This is a designed minibinder against the DUF6176 family protein from Traorella massiliensis.

Target sequence: MKGDHMKCECSRFRVIEGKSALVDEWLSFLNHHIKETSLTLVDEKIYVEAIFRERNDEGEFLYWFTLEDEGGQKVEESTSWIDQKHLEYWYACIDEDYSSMTLESEVLLIHPDVNL

Starting binder sequence: SDYRDELFFLMVRLFAPIGPKHPELKRKLLKLFKKAIRSGDPEAFEEAKEEAAELTREDEDLSEEEKEEILELAEILREAFQEVMALEEAAAQ

Backbone model:
């Protein structure tokens, strides 16, 4: 069955204080290059990747939703210039000293007409 | 500061060539130096260089040439870090 080998996760990362404008630039970069960025998902075996942004009293957060197969290429392995820029923004914007959160899906429903 | 953004960008570019063959080492080095750069502390940076040297010595998959290159890249980053710290100090006055 097509869904049996897929992993669905949502991870939360805190944005470094003062980096909201750089995150704007980062997300704009990804959206401006959406076709090239989507092609990087092929080797990574990621079927869906969505990034969400929240600002609240505790700070600013990015949420990474992914639906992926096992055995994909790591972004660190990539020679793609898009992935290199993505990593540059990541290290400049994300507060890795703050505890990240990763949740695995308890229920994953995929419309039967979607061919993954 | 905007100066430190340039350090993070440089860090990623410097270590990019090791990624195709040594992605886990690349990730460890990037996390290590990011913490040092973010601290703004030259002593913390020297400690990061020492830890980077240990990681490269312990890695069984690195050639001697690759080990030497990684240490040279870390020194290039240290020089850039020193310049940025000086620029930040000047801008604060």
């Amino acid at each position: 069955m097509k869904g049996d080998h897929m992993k669905c996760e949502c991870s939360r990362f805190r944005v470094i204080e003062g980096k909201s404008a750089l995150v704007d630039e980062w997300l704009s970069f990804l959206n401006h290059h959406i076709k090239e960025t989507s092609l990087t998902l092929v080797d990574e075996k990621i079927y869906v990747e969505a990034i969400f942004r929240e600002r609240n009293d505790e700070g600013e957060f990015l949420y990474w939703f992914t639906l992926e197969d096992e055995g994909g290429q790591k972004v660190e392995e990539s020679t793609s210039w898009i992935d290199q820029k993505h990593l540059e923004y990541w290290y400049a914007c994300i507060d890795e000293d703050y505890s990240s959160m990763t949740l695995e899906s308890e229920v994953l429903l995929i419309h039967p007409d979607v061919n993954l | 500061s905007d100066y430190r953004d340039e350090l993070f960008f440089l860090m990623v570019r410097l270590f990019a060539p090791i990624g195709p063959k040594h992605p886990e080492l690349k990730r460890k080095l990037l996390k290590l130096f990011k913490k040092a750069i973010r601290s703004g502390d030259p002593e913390a940076f020297e400690e990061a260089k020492e830890e980077a040297a240990e990681l490269t010595r312990e890695d069984e998959d690195l050639s001697e040439e690759e080990k030497e290159e990684i240490l040279e890249l870390a020194e290039i980053l240290r020089e850039a870090f020193q310049e940025v710290m000086a620029l930040e100090e000047a801008a604060a006055q």

All structures and outcomes below are computed, read from how a model rates the interface, and none has been measured in a laboratory.

Problem 1. Explain how Phe8Leu + Pro23Glu, a trial on the starting design, changes binding to the target.

Solution. Predicted binding stays about as it is, so the starting design remains the running best. Binder Phe8, in helix 1, packs against target Tyr91 and Ala92; Leu8 keeps only Ala92. Pro23, in helix 2, leans on target Glu76 and Glu77, while Glu23 holds neither, perhaps because like charges repel. New contacts from binder Asp5 to Leu22 and Phe9 to Tyr89 may offset the losses.

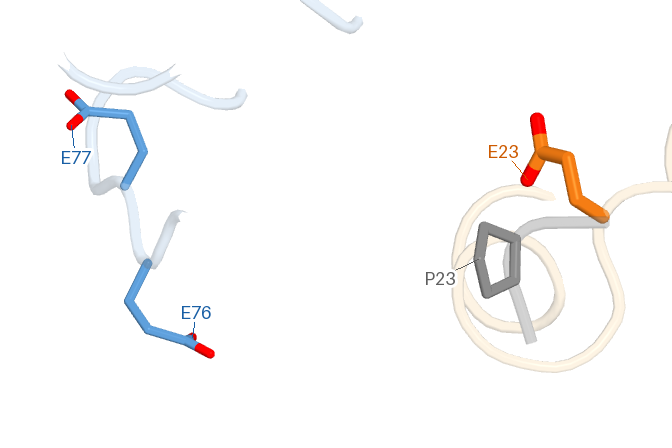
Close-up of Pro23Glu: old side chain gray, new one orange, target Glu76 and Glu77 blue. Only one of the repeated predictions is pictured each time, with dashes for its possible hydrogen bonds; the discussion ignores those that don't recur across predictions.

Problem 2. True or false: Leu30Ile + Arg38Asp would boost the binder's affinity for the target.

Solution. False; predicted affinity drops sharply, and the running best stands. In helix 2, binder Arg38 forms salt bridges with target Asp95 and Asp97 and packs on Ile16. Asp38 has no steady contact, plausibly because its negative charge faces an acidic patch. Ile30 still packs on Tyr91, as Leu30 does, but the two mutations are not separated here.

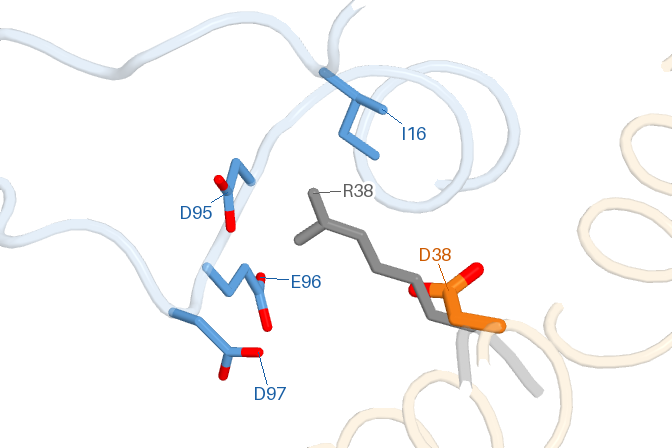
Close-up of Arg38Asp, with target Ile16, Asp95, Glu96 and Asp97.

Problem 3. What happens to affinity for the target when Lys26Trp is introduced into the running best?

Solution. Predicted affinity falls, so the mutation is dropped. The side chain of binder Lys26, in helix 2, hydrogen-bonds to the backbone of target Glu76 and packs on that residue. Trp26 packs on Glu76 and Leu87, but the hydrogen bond is gone. A likely reason is that a bulky aromatic ring replaces a positive charge beside an acidic residue.

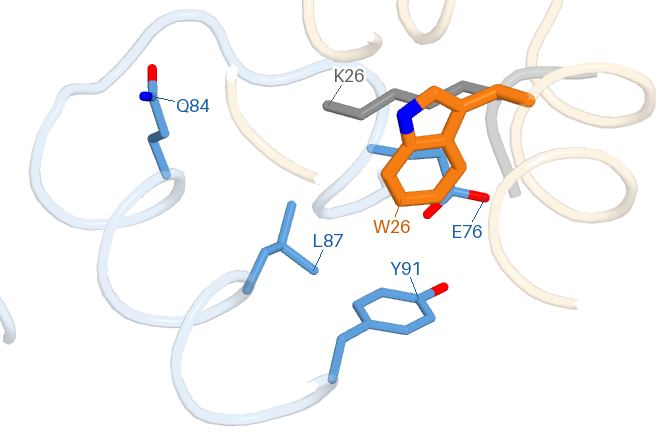
Close-up of Lys26Trp, with target Glu76, Gln84, Leu87 and Tyr91.

Problem 4. Is Val12Ala + Lys31Arg likely to make the binder stickier toward the target?

Solution. No, it is predicted to be far less sticky, and the running best is unchanged. Binder Val12, in helix 1, packs on target Leu87, Glu88 and Tyr91; Lys31, in helix 2, packs on Glu96. The model cannot place either replacement reliably, so the contacts give no explanation, and the blame cannot be divided between the two.

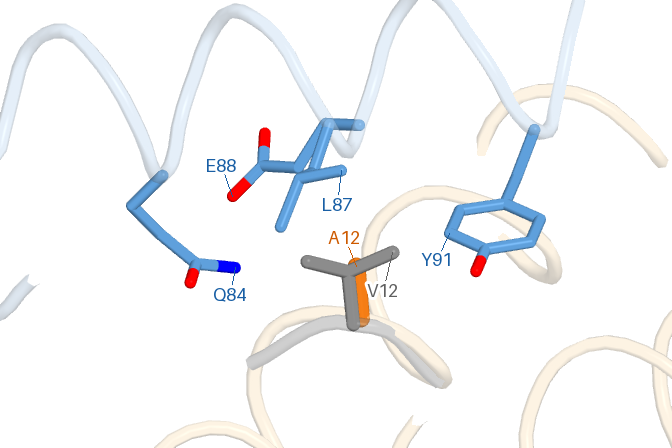
Close-up of Val12Ala, with target Gln84, Leu87, Glu88 and Tyr91.

Problem 5. Could you be kind and say whether after Val12Ala + Pro23Lys the binder attaches to the target better than before?

Solution. No, it is predicted to attach much less well, and the running best is kept. Val12 again gives up its packing on target Leu87, Glu88 and Tyr91, and Pro23 its packing on Glu76 and Glu77. On charge alone, Lys23 ought to suit those two acids. With no trustworthy placement for either new residue, the large drop goes unexplained.

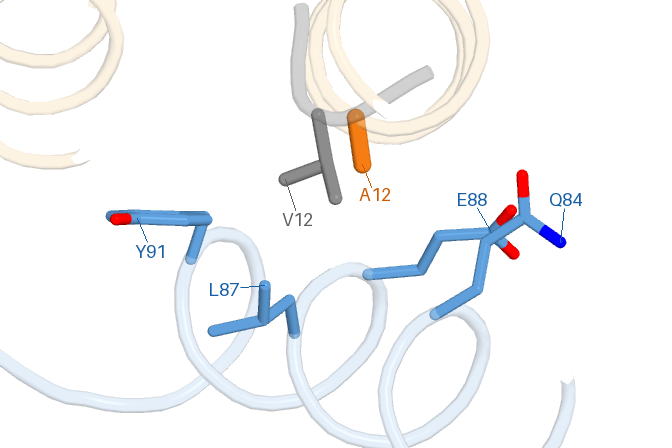
Close-up of Val12Ala, with target Gln84, Leu87, Glu88 and Tyr91.

Problem 6. How would you characterise the impact of Val12Leu + Arg27Gly on the bound state?

Solution. The bound state is predicted to be strongly destabilised, so the running best stays. Binder Arg27, in helix 2, packs on target Glu76, and Gly27 has no side chain to do so. Leu12 is larger than the Val12 that rests on Leu87, Glu88 and Tyr91. Either change might hurt, but the modelled position of both is too uncertain to tell.

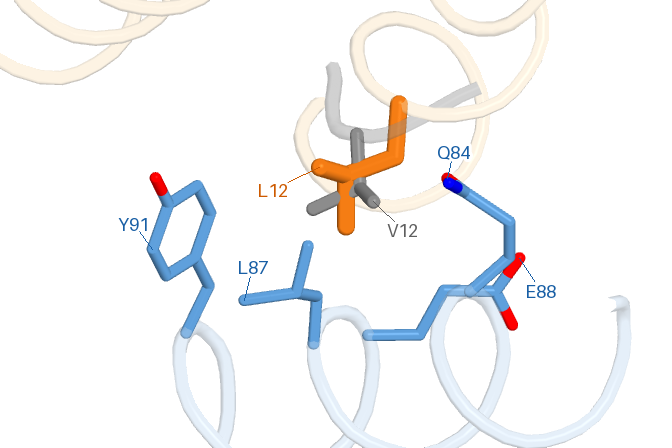
Close-up of Val12Leu, with target Gln84, Leu87, Glu88 and Tyr91.

Problem 7. Explain how Val12Ile, on its own, changes binding to the target.

Solution. It erodes predicted binding badly, and the running best remains. Yet binder Ile12 packs on the same target residues as Val12: Leu87, Glu88 and Tyr91. The only listed loss is elsewhere, where binder Lys31 no longer packs on Glu96. These contacts hardly account for so large a fall; the extra bulk of Ile may be poorly tolerated.

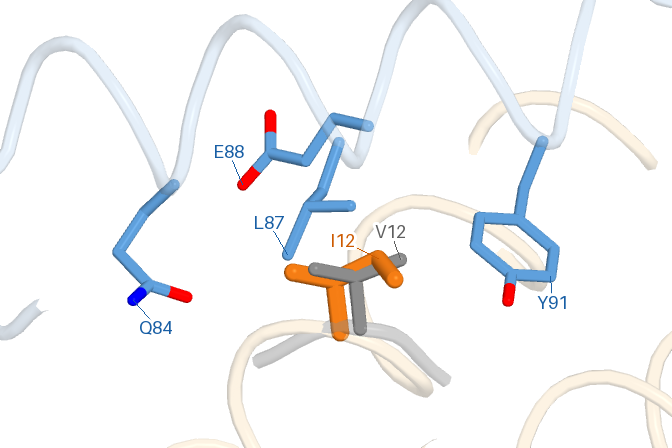
Close-up of Val12Ile, with target Gln84, Leu87, Glu88 and Tyr91.

Problem 8. True or false: Lys35Met would boost the binder's affinity for the target.

Solution. False; predicted affinity stays about level, and the running best is retained. Binder Lys35, in helix 2, only grazes target Asp97, and Met35 makes no steady contact at all. Presumably little changes because there was little to lose.

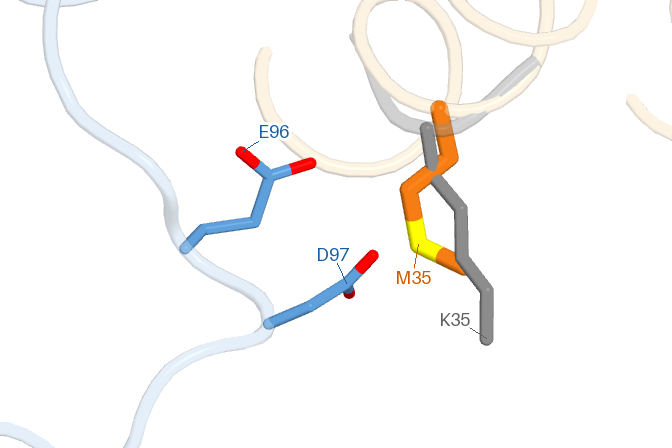
Close-up of Lys35Met, with target Glu96 and Asp97.

Problem 9. What happens to affinity for the target when Arg13Gln + Lys31Arg is introduced into the running best?

Solution. Predicted affinity rises, and this pair becomes the new running best. In helix 1, binder Arg13 has a salt bridge with target Glu88, which Gln13 replaces with a hydrogen bond. In helix 2, Lys31 merely packs on Glu96, whereas Arg31 forms a salt bridge with it. That opposite-charge pairing may help, but the trial does not show which mutation matters.

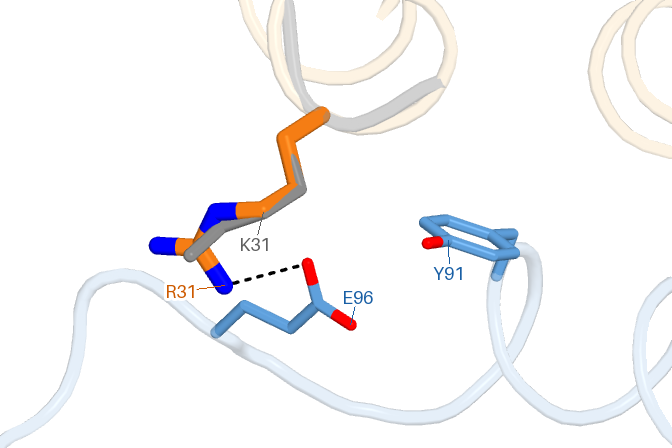
Close-up of Lys31Arg, with target Tyr91 and Glu96.

Problem 10. Is Pro23Lys + Arg38Glu, added to the design with Gln13 and Arg31, likely to make the binder stickier toward the target?

Solution. No, it is predicted to be far less sticky, and the running best holds. Binder Arg38 packs on target Ile16 and bridges to Asp95; Glu38 just brushes Ile16, as expected if its negative charge is repelled by Asp95. Lys23 has only a slight touch on Glu77. Binder Lys35 gains a salt bridge with Asp97, but Asp2 loses one with Lys19. The two mutations' shares remain unknown.

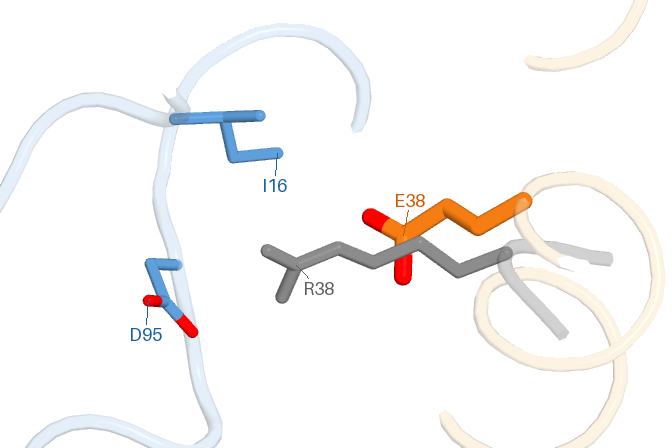
Close-up of Arg38Glu, with target Ile16 and Asp95.

Problem 11. Could you be kind and say whether after Phe9Lys + Gln13Lys the binder attaches to the target better than before?

Solution. No, it is predicted to attach much less well, so neither mutation is kept. Both sites are in helix 1. Binder Lys9 still packs on target Glu88, as Phe9 does, but Lys13 loses the hydrogen bond of Gln13 to Glu88 and only skims Gln84. Binder Val12 also loses Tyr91. Trading an aromatic ring for a charged chain may add to the cost.

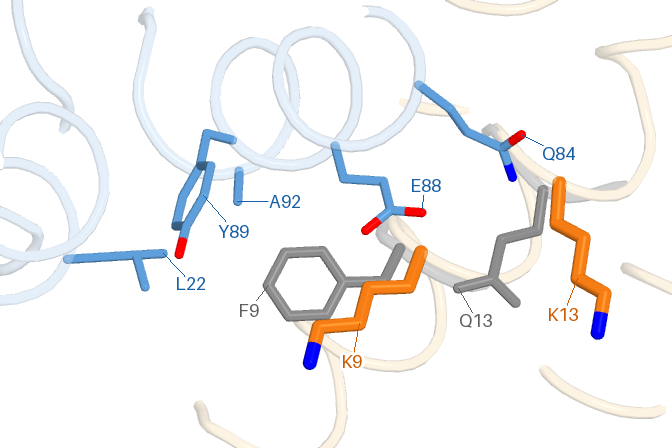
Close-up of Phe9Lys and Gln13Lys, with target Leu22, Gln84, Glu88, Tyr89 and Ala92.

Problem 12. How would you characterise the impact of Arg27Gly + Arg38Lys on the bound state?

Solution. The bound state is predicted to be destabilised, and the running best stays in place. Binder Lys38 keeps the salt bridge to target Asp95 and adds one to Asp97, but gives up Ile16. Gly27 has only faint contact with Glu76 and Tyr91, where Arg27 packed on Glu76. The missing side chain at 27 is a plausible cause, though not an isolated one.

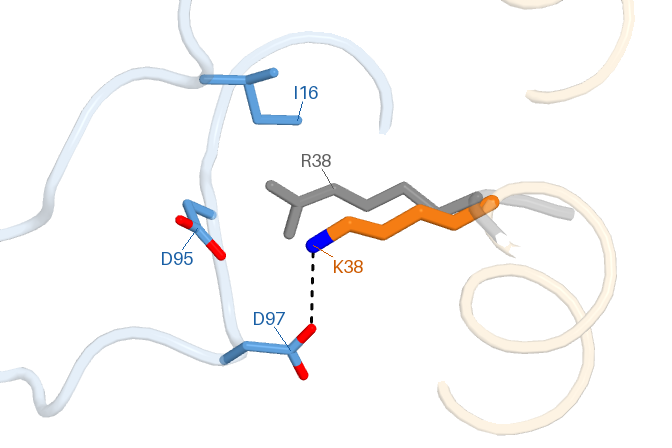
Close-up of Arg38Lys, with target Ile16, Asp95 and Asp97.

Problem 13. Explain how Lys34Gln changes binding to the target.

Solution. It boosts predicted binding, and the mutation joins Gln13 and Arg31 in the new running best. The side chain of binder Lys34, in helix 2, hydrogen-bonds to the backbone of target Tyr91 and Ile94. Gln34 keeps both bonds, adds one to the backbone of Glu96, and packs on Glu96 as well as Tyr91. A neutral, polar side chain seems well suited to this exposed backbone.

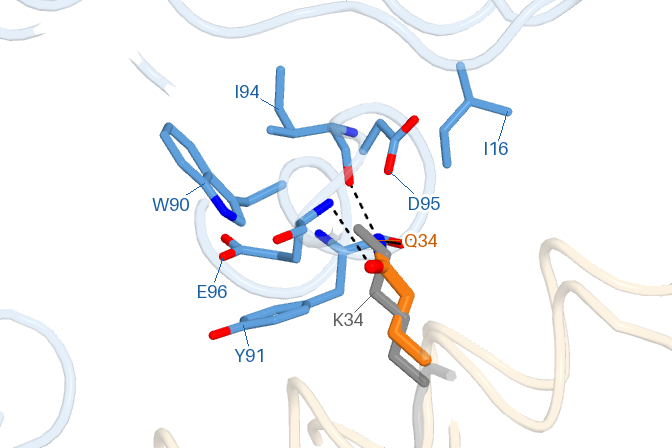
Close-up of Lys34Gln, with target Ile16, Trp90, Tyr91, Ile94, Asp95 and Glu96.

Problem 14. True or false: Val12Ala, alone on the new running best, would boost the binder's affinity for the target.

Solution. False; predicted affinity stays about level, and Val12 is retained. Binder Ala12 keeps its packing on target Glu88 but loses Leu87 and Tyr91. In return, its own backbone hydrogen-bonds to Gln84, and binder Phe9 gains Ala92. These gains may balance the smaller side chain's losses.

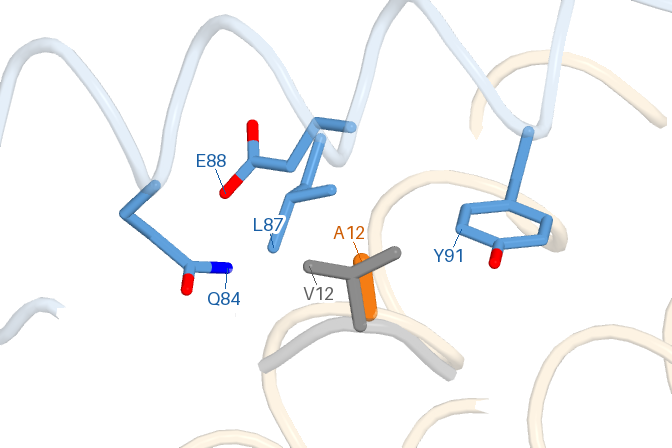
Close-up of Val12Ala, with target Gln84, Leu87, Glu88 and Tyr91.

Problem 15. What happens to affinity for the target when Phe9Trp + Pro23Phe is introduced into the binder?

Solution. Predicted affinity falls steeply, and the running best survives. Binder Phe9 packs on target Glu88, and Pro23 on Glu76 and Glu77. Both replacements are bulkier and may fit poorly, but the model settles on no dependable position for either, so this remains a guess.

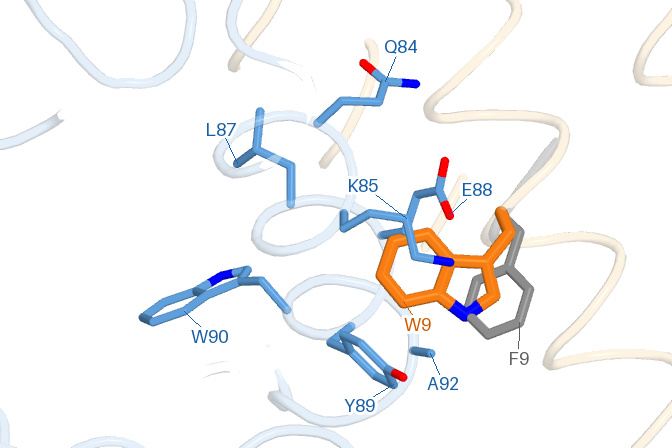
Close-up of Phe9Trp, laid onto the earlier design's pose, with target Gln84, Lys85, Leu87, Glu88, Tyr89, Trp90 and Ala92.

Problem 16. Is Gln13Thr + Gln34Ile likely to make the binder stickier toward the target?

Solution. No, it is predicted to be far less sticky, and both Gln residues stay. Binder Gln13 hydrogen-bonds to target Glu88, and Gln34 to the backbone of Tyr91, Ile94 and Glu96. The side chain of Ile cannot hydrogen-bond, which offers a likely reason. The new residues are not placed with confidence, however, and the mutations came together.

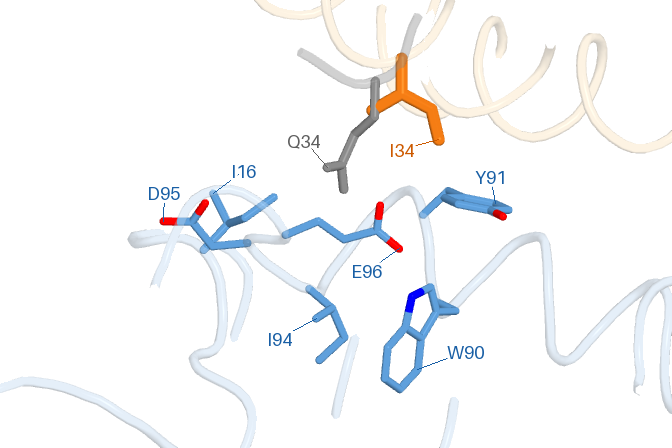
Close-up of Gln34Ile, with target Ile16, Trp90, Tyr91, Ile94, Asp95 and Glu96.

Problem 17. Could you be kind and say whether after Gly19Glu the binder attaches to the target better than before?

Solution. No, it is predicted to attach less well, and the mutation is discarded. Binder Gly19, at the end of helix 1, lightly touches target Glu76 and Glu77. Glu19 packs on both and its side chain hydrogen-bonds to the backbone of Glu77, yet binder Pro23 and Arg27 lose Glu76. Placing a negative charge beside two acids probably outweighs the added contact.

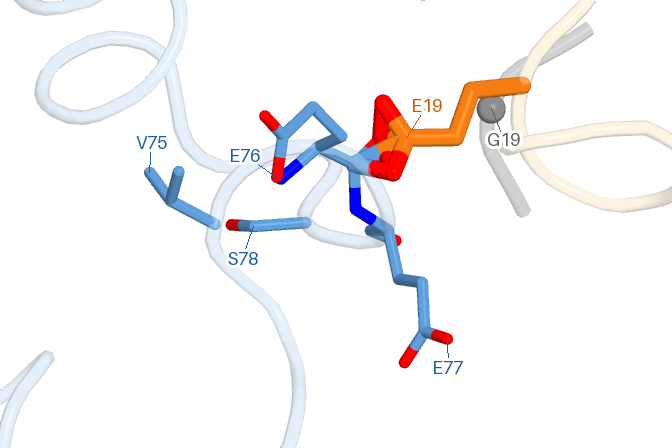
Close-up of Gly19Glu, with target Val75, Glu76, Glu77 and Ser78.

The overall best is therefore the design from trial 13, carrying Arg13Gln + Lys31Arg + Lys34Gln, and it is predicted to bind far better than the start.

Final binder sequence: SDYRDELFFLMVQLFAPIGPKHPELKRKLLRLFQKAIRSGDPEAFEEAKEEAAELTREDEDLSEEEKEEILELAEILREAFQEVMALEEAAAQ

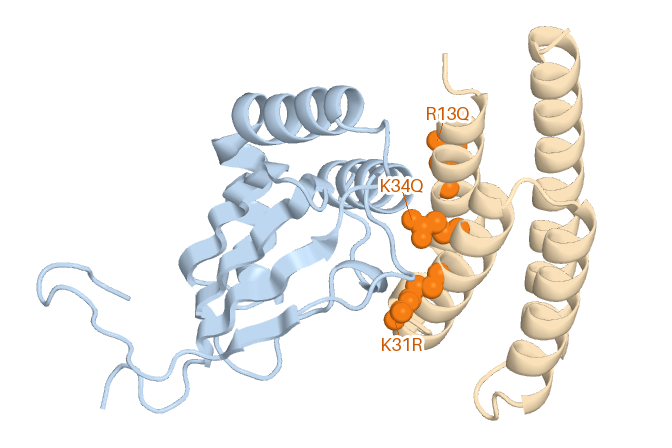
The whole final complex, target pale blue and binder pale orange, with the side chains that differ from the start as orange spheres.

What does this target want from a binder? The predictions favor a helix 2 that answers its acidic surface. Position 38 calls for a positive side chain near Asp95: both acidic replacements came with large predicted losses, though each had a partner mutation. Arg31 pairs well with Glu96 in the final design, but its own share of the gain is unproven. Lys26 suits Glu76 better than Trp does, and Arg27 looks worth keeping. Position 34 wants a polar side chain that reaches the target's backbone, and here Gln beats Lys in a clean comparison.

On helix 1, position 12 favors a small side chain: Val and Ala come out level in the later design, while Ile alone is costly. Phe9 and Gln13 are best left alone, although their replacements were tested only in pairs. Position 35 tolerates change. The main thing to avoid is added negative charge facing the target's acids, as at 19 and 38, though Glu23 did no net harm alongside Leu8. The next is extra bulk at position 12.